The binder covers a largely helical surface on the chromosome partition protein Smc from the PVC group, where leucine, isoleucine and phenylalanine side chains lie among charged ones. The target sequence may represent a single domain of the protein.

Target: MSHKEVKKSIAELKSELAQTPEETSQFEEKLEQAKDGIERYTPEAVQELVQTLQREAEEFEVEHPRITALINQVTTALSNLGI

The starting design is a 68-residue minibinder that meets this surface with two helices: MSEEEEKKEILEDALELVLLSLIAMRRLREEEERGGGKMSEEEYKRKRRRLLRFAYGAISIMKSVLNS

A model of the two together, with the target as the first chain:
Amino acid sequence: MSHKEVKKSIAELKSELAQTPEETSQFEEKLEQAKDGIERYTPEAVQELVQTLQREAEEFEVEHPRITALINQVTTALSNLGI
Amino acid sequence: MSEEEEKKEILEDALELVLLSLIAMRRLREEEERGGGKMSEEEYKRKRRRLLRFAYGAISIMKSVLNS
């Protein structure tokens, strides 16, 4: 997957998620918090992003242990870089 | 744009895709549980597989950036 494909996939998901305005509102808050955290790279923002990814991964763990492990690897690497 | 700024942008976009994919999969599971049969198991599996491909692809890019 390329960065161009990442951007395309983001646009597709945002369009699909926007078709349900009530759920989109909750989703937009989570997304804005994650983006703000990434932009600032503060200790609090990094911790919040890690907690968000871990919470979503835990809901997935029963079905997809491999993706949970990959997410944990990424969150650990981000914490080690101070992101 | 410097190399560091490019890596940061790629990392931020990949993280956004991972988060969006996880949120969409949670929404998809909730919809399947509430729906009372409105979504077939085949349709649910197809939609889930697509979202998993987005998440795995984005994680792969993140690992590549972090190891470079």

All structures here are computed, and every change in binding is likewise a prediction, not a measurement. Each swap is made in the binder, on the best design so far.

## Design 1: I59F

I59, on the binder's second helix, rests against target L70. With phenylalanine here, the modelled interaction is essentially unchanged, and isoleucine stays. The ring keeps target L70 and also reaches I71 and V74, so there seems to be room for a larger side chain but little to gain from it.

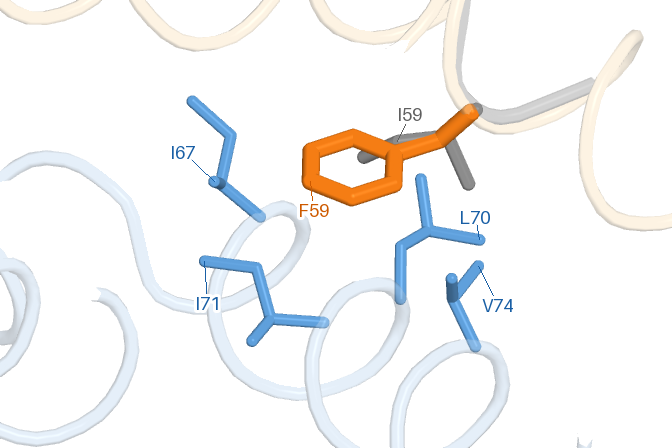
I59F, with the old side chain in gray, the new one in orange, and target I67, L70, I71 and V74 in blue. Only one of the repeated predictions is pictured each time, with dashes for its possible hydrogen bonds; the text follows the consensus of the predictions, so the two can differ.

## Design 2: A14I

A14, on the first helix, only grazes target V6. The isoleucine variant scores far below the best design so far and is dropped. It has no reliable placement on the target. A bulky, branched side chain probably cannot fit the space that alanine occupies.

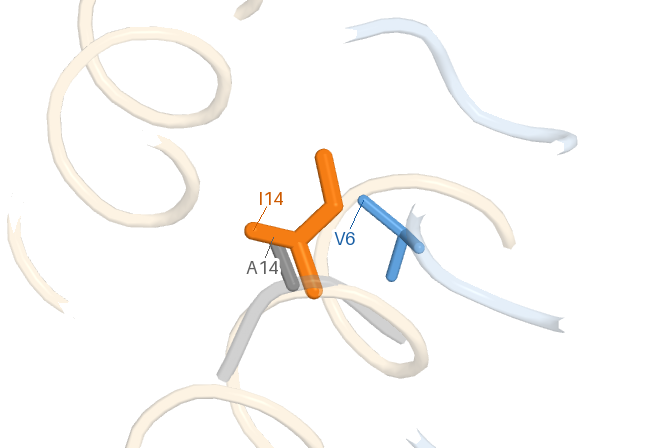
A14I near target V6, with the variant laid onto the earlier design's pose.

## Design 3: R48S

R48, on the second helix, hydrogen bonds to target H64. Serine is predicted to boost binding, and R48S is carried forward. S48 hardly reaches that histidine, but binder M25 now lies against it, and binder L19 gains target L53. Removing the long arginine may let the first helix settle more closely.

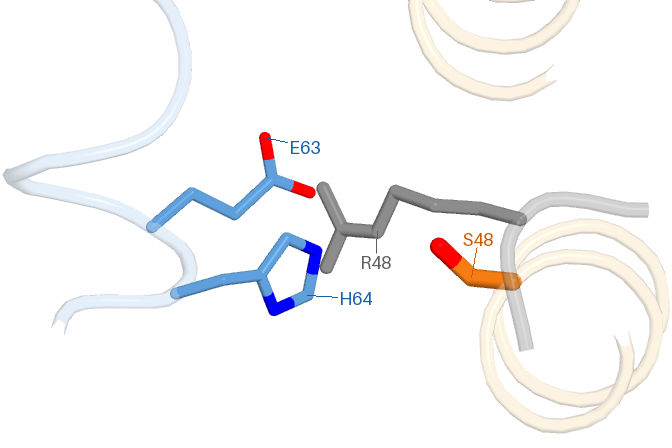
R48S beside target E63 and H64.

## Design 4: F54L

The ring of F54, on the second helix, lies across target S9 and L13. The modelled interaction gets weaker with leucine, so F54 stays. L54 touches the same residues, while binder E12 loses target K35 and binder I59 loses target V74. The smaller side chain may fill this patch less well.

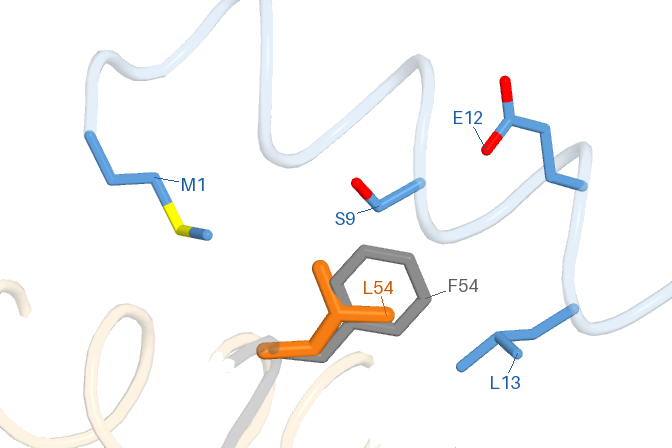
F54L with target M1, S9, E12 and L13.

## Design 5: L66F

L66, near the end of the second helix, nestles against target A77, L78 and L81. Phenylalanine is predicted to destabilize the complex greatly and is not kept. The local partners remain, but distant contacts go, including the salt bridge from binder R27 to target E23. The rigid ring may shift how the whole binder sits.

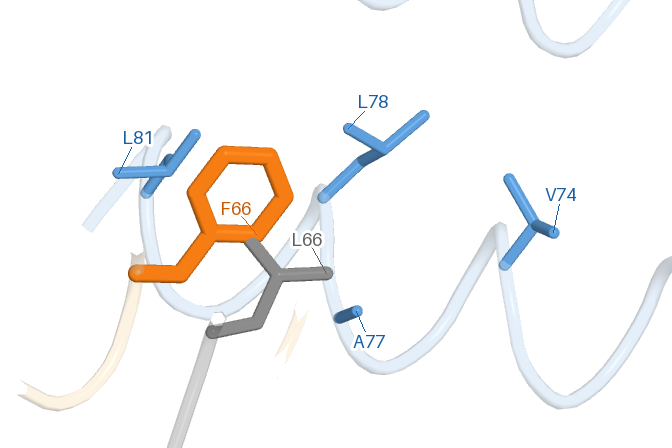
L66F among target V74, A77, L78 and L81.

## Design 6: Y44D

Y44, on the second helix, forms a hydrogen bond with target E63. The predicted effect of aspartate is strongly negative, and tyrosine remains. D44 makes no lasting contact with the target. It is probably too short, and it replaces a hydrogen bond donor with a negative charge near a glutamate.

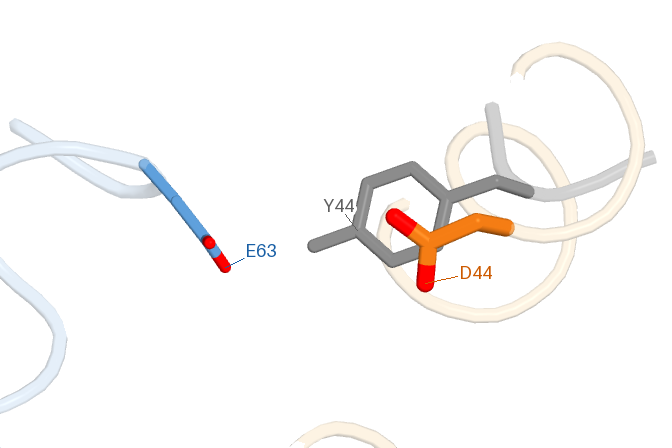
Y44D and target E63.

## Design 7: L22I

L22, on the first helix, contacts target E56 and I71. The isoleucine design scores below the best design so far and is set aside. I22 has no consistent target partner, and binder M25 loses target H64. Since the two side chains are the same size, the likely cause is shape: isoleucine branches closer to the backbone.

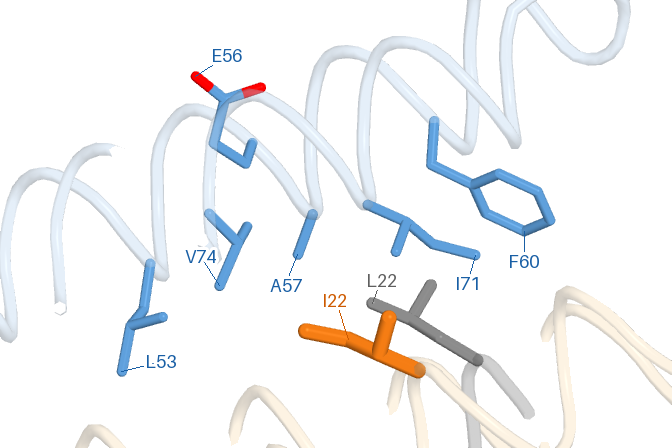
L22I with target L53, E56, A57, F60, I71 and V74.

## Design 8: E16N

E16, on the first helix, forms salt bridges with target K14 and K35 and leans on I10 and L31. Asparagine is predicted to diminish binding, so glutamate is retained. N16 keeps only target I10. The loss plausibly arises because a shorter, neutral side chain cannot bridge the lysines.

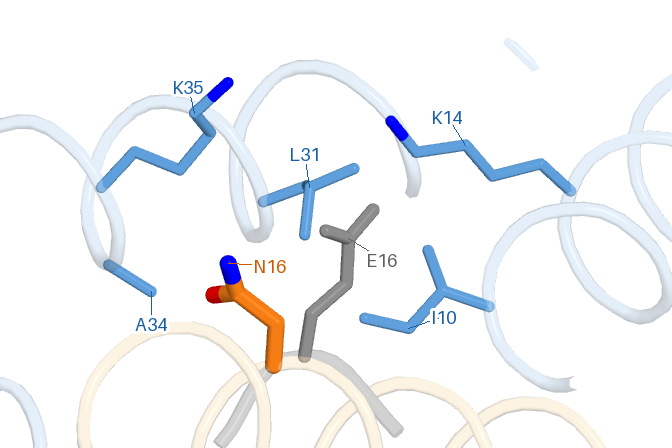
E16N among target I10, K14, L31, A34 and K35.

## Design 9: F54M

Methionine now replaces the F54 ring that covers target S9 and L13. The predicted effect is negative, and the swap is discarded. M54 holds both partners, but binder E12 loses target K35, as it does with L54. Neither aliphatic replacement matches phenylalanine, which suggests that the broad, flat ring matters.

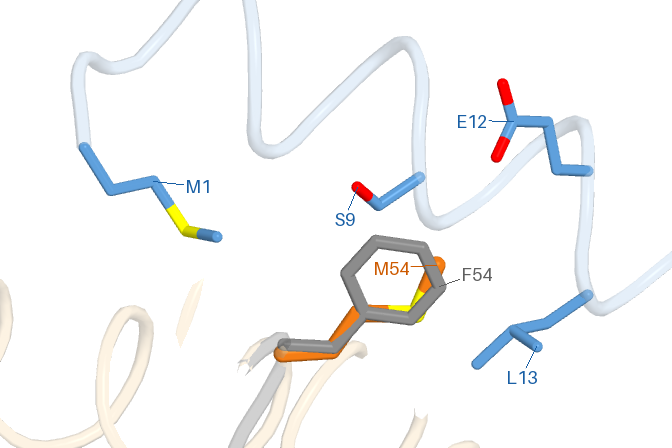
F54M near target M1, S9, E12 and L13.

## Design 10: K8M

K8, early in the first helix, runs along target I38, E39 and Y41 and hydrogen bonds to the E39 backbone. With methionine the modelled interaction weakens, and lysine stays. M8 touches only target I38. It can mimic lysine's hydrocarbon stem, but the missing amino group is probably what engages the acidic residue and its backbone.

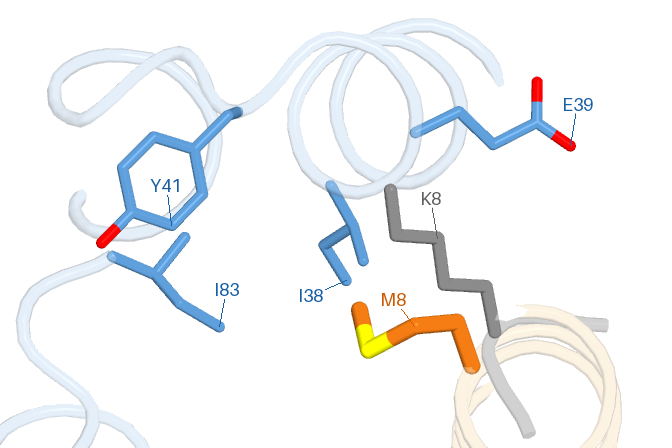
K8M with target I38, E39, Y41 and I83.

## Design 11: L20P

L20, midway along the first helix, sits among target I10, L13, K14 and L17. Proline scores far below leucine and is rejected. No dependable arrangement of the complex emerges. Proline lacks the backbone NH that a helix needs, so it probably distorts the helix as well as removing a hydrophobic anchor.

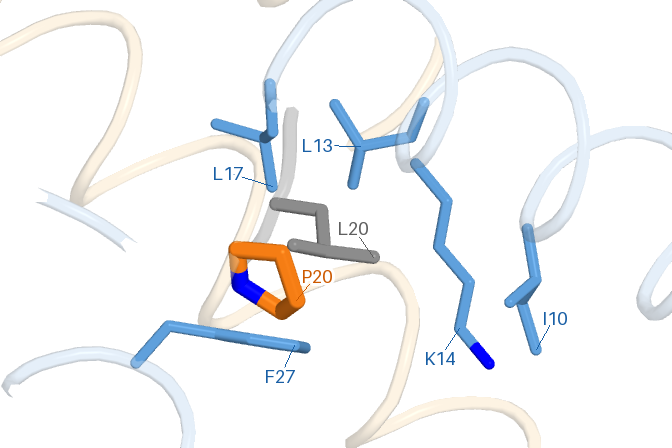
L20P with target I10, L13, K14, L17 and F27.

## Design 12: Y56R

Y56, on the second helix, lies against target R66, I67 and L70. Arginine is predicted to stabilize the complex greatly, and Y56R joins R48S in the best design so far.

R56 retains only target L70. Elsewhere, binder E4 gains a hydrogen bond to target Y41, and binder E12 and I23 meet target E39 and E23, respectively, while binder L22 and R27 give up some contacts. The local contacts do not explain the gain, which may come from a wider adjustment of the interface.

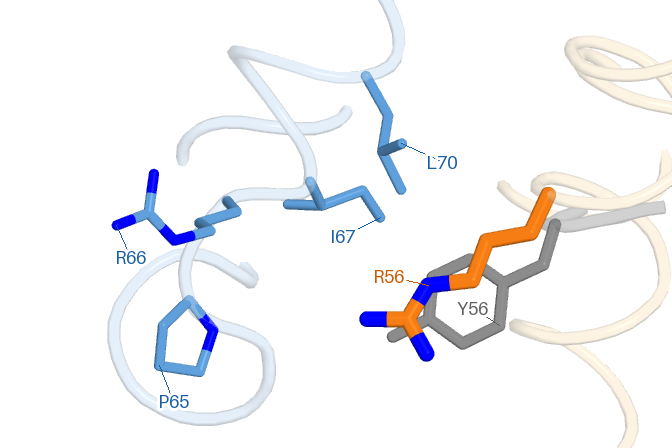
Y56R beside target P65, R66, I67 and L70.

## Design 13: M25A

M25, on the first helix, reaches target F60, H64 and I67. The modelled interaction gets much weaker with alanine, so methionine is kept. A25 still touches target F60 and I67 but loses H64. A lone methyl group likely leaves a gap where the long, flexible side chain fits.

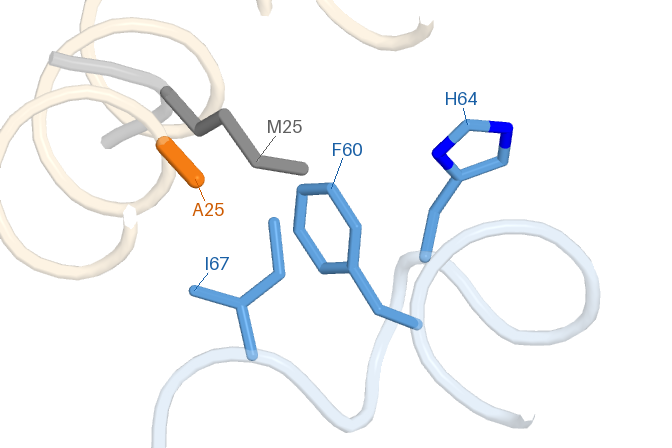
M25A facing target F60, H64 and I67.

## Design 14: A58G

A58, on the second helix, makes only glancing contact with target M1. Glycine is predicted to diminish binding sharply and is not adopted. G58 is just as marginal to the interface, so direct contact does not account for the result. Glycine may loosen the helix, which would fit contacts shifting elsewhere, such as binder M25 leaving target H64.

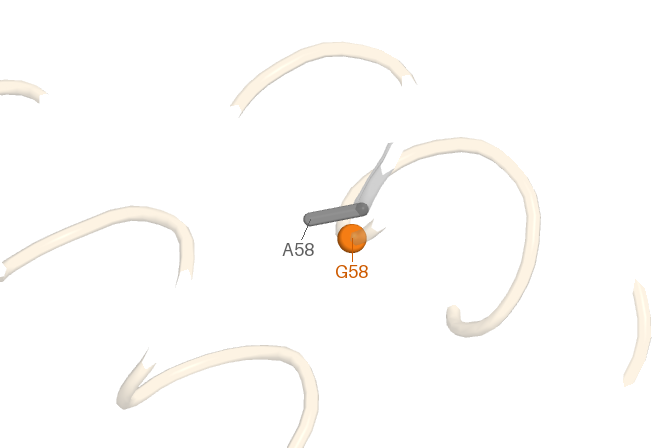
A58G, with no target residue close enough to be drawn.

## Design 15: E12W

E12, on the first helix, contacts target K35, I38 and E39, with its negative charge close to that of E39. Tryptophan has a large negative predicted effect, and glutamate stays. W12 spreads over target L31, A34, K35 and I38, while binder E4 loses target Y41 and binder L22 loses target L53 and A57. Accommodating the ring seems to cost more than relieving the repulsion gains.

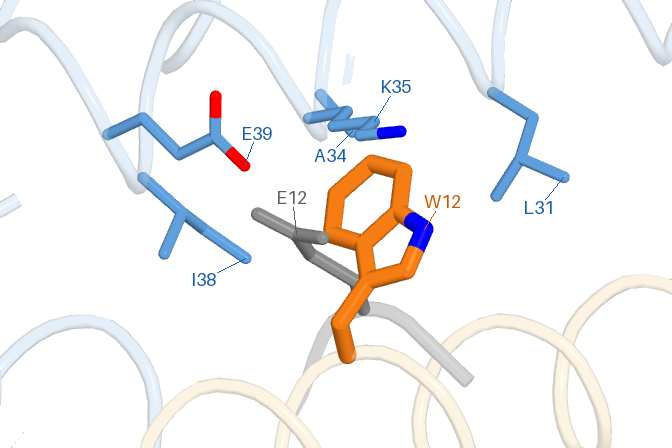
E12W among target L31, A34, K35, I38 and E39.

## Design 16: L19M

L19, on the first helix, fits against target F27, L31 and L53. The methionine variant scores far below the best design so far and goes no further. M19 keeps target L31 but trades F27 and L53 for K30. Leucine's compact, forked tip probably suits this hydrophobic cluster better than an unbranched chain does.

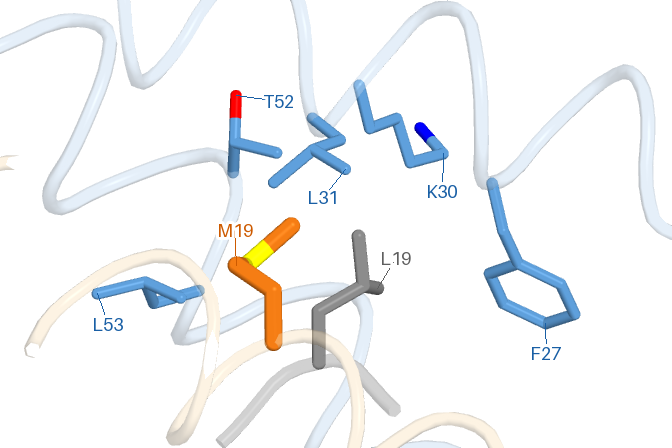
L19M with target F27, K30, L31, T52 and L53.

## Design 17: E9D

E9, on the first helix, rests on target H3 and forms a salt bridge with target K7. Aspartate is predicted to destabilize the complex substantially, so E9 remains. D9 loses the salt bridge and only brushes the histidine. With the charge unchanged, the shorter reach is the likely cause.

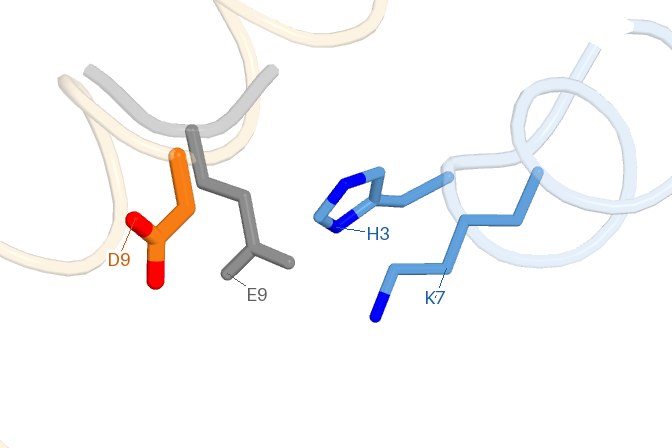
E9D near target H3 and K7.

## Design 18: I10V

I10, on the first helix, also lies against target H3. With valine the modelled interaction becomes far weaker, and the swap is left out. V10 still meets the histidine, but binder L22 loses target A57, and binder I23 loses target E23 and T24. The local contacts offer no clear reason for so large an effect, though the missing methyl group may alter how the helix is seated.

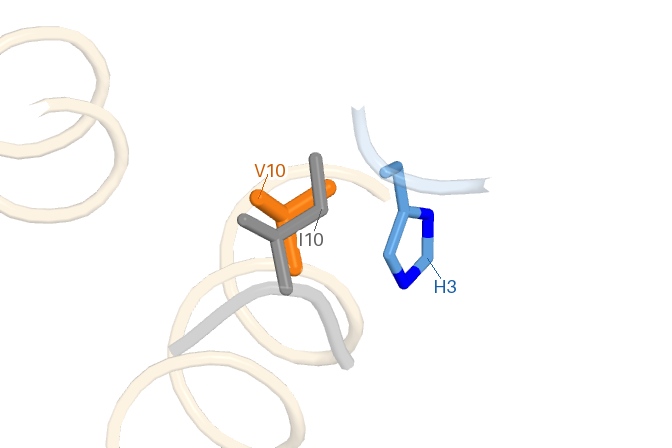
I10V beside target H3.

## What the predictions favor

The best design overall is design 12, which carries R48S and Y56R and scores far above the starting design.

Final sequence: MSEEEEKKEILEDALELVLLSLIAMRRLREEEERGGGKMSEEEYKRKSRRLLRFARGAISIMKSVLNS

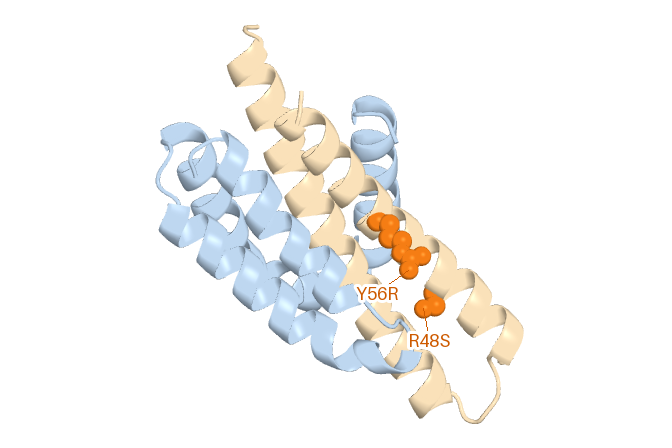
The whole final complex, with the target in pale blue, the binder in pale orange, and the changed side chains S48 and R56 as orange spheres.

The predictions favor closely fitted hydrophobic side chains. On the binder's first helix, that means leucine at 19 against target F27, L31 and L53, leucine at 22 against target L53 and A57, methionine at 25 against target F60, H64 and I67, and isoleucine at 10 against target H3. Binder L20 covers target I10 and L13, although proline, its only tested replacement, says little about side chain preference. On the second helix, an aromatic ring is preferred at 54, over target S9 and L13, and leucine at 66, against target A77, L78 and L81. Position 59 accepts either isoleucine or phenylalanine.

The polar positions appear to need reach as well as suitable chemistry. Binder K8 bonds to the backbone of target E39, binder E9 pairs with target K7, binder E16 bridges target K14 and K35, and binder Y44 bonds to target E63. Serine is favored over arginine at 48, and arginine over tyrosine at 56, even though each touches the target less than the residue it replaces.

The swaps to avoid, by these predictions, are those that shorten or neutralize the polar anchors, add much bulk at 12, 14 or 66, trim or reshape the fitted hydrophobic side chains, or put proline or glycine within the helices. Even conservative changes such as E9D, I10V and L19M are expected to cost a great deal of binding.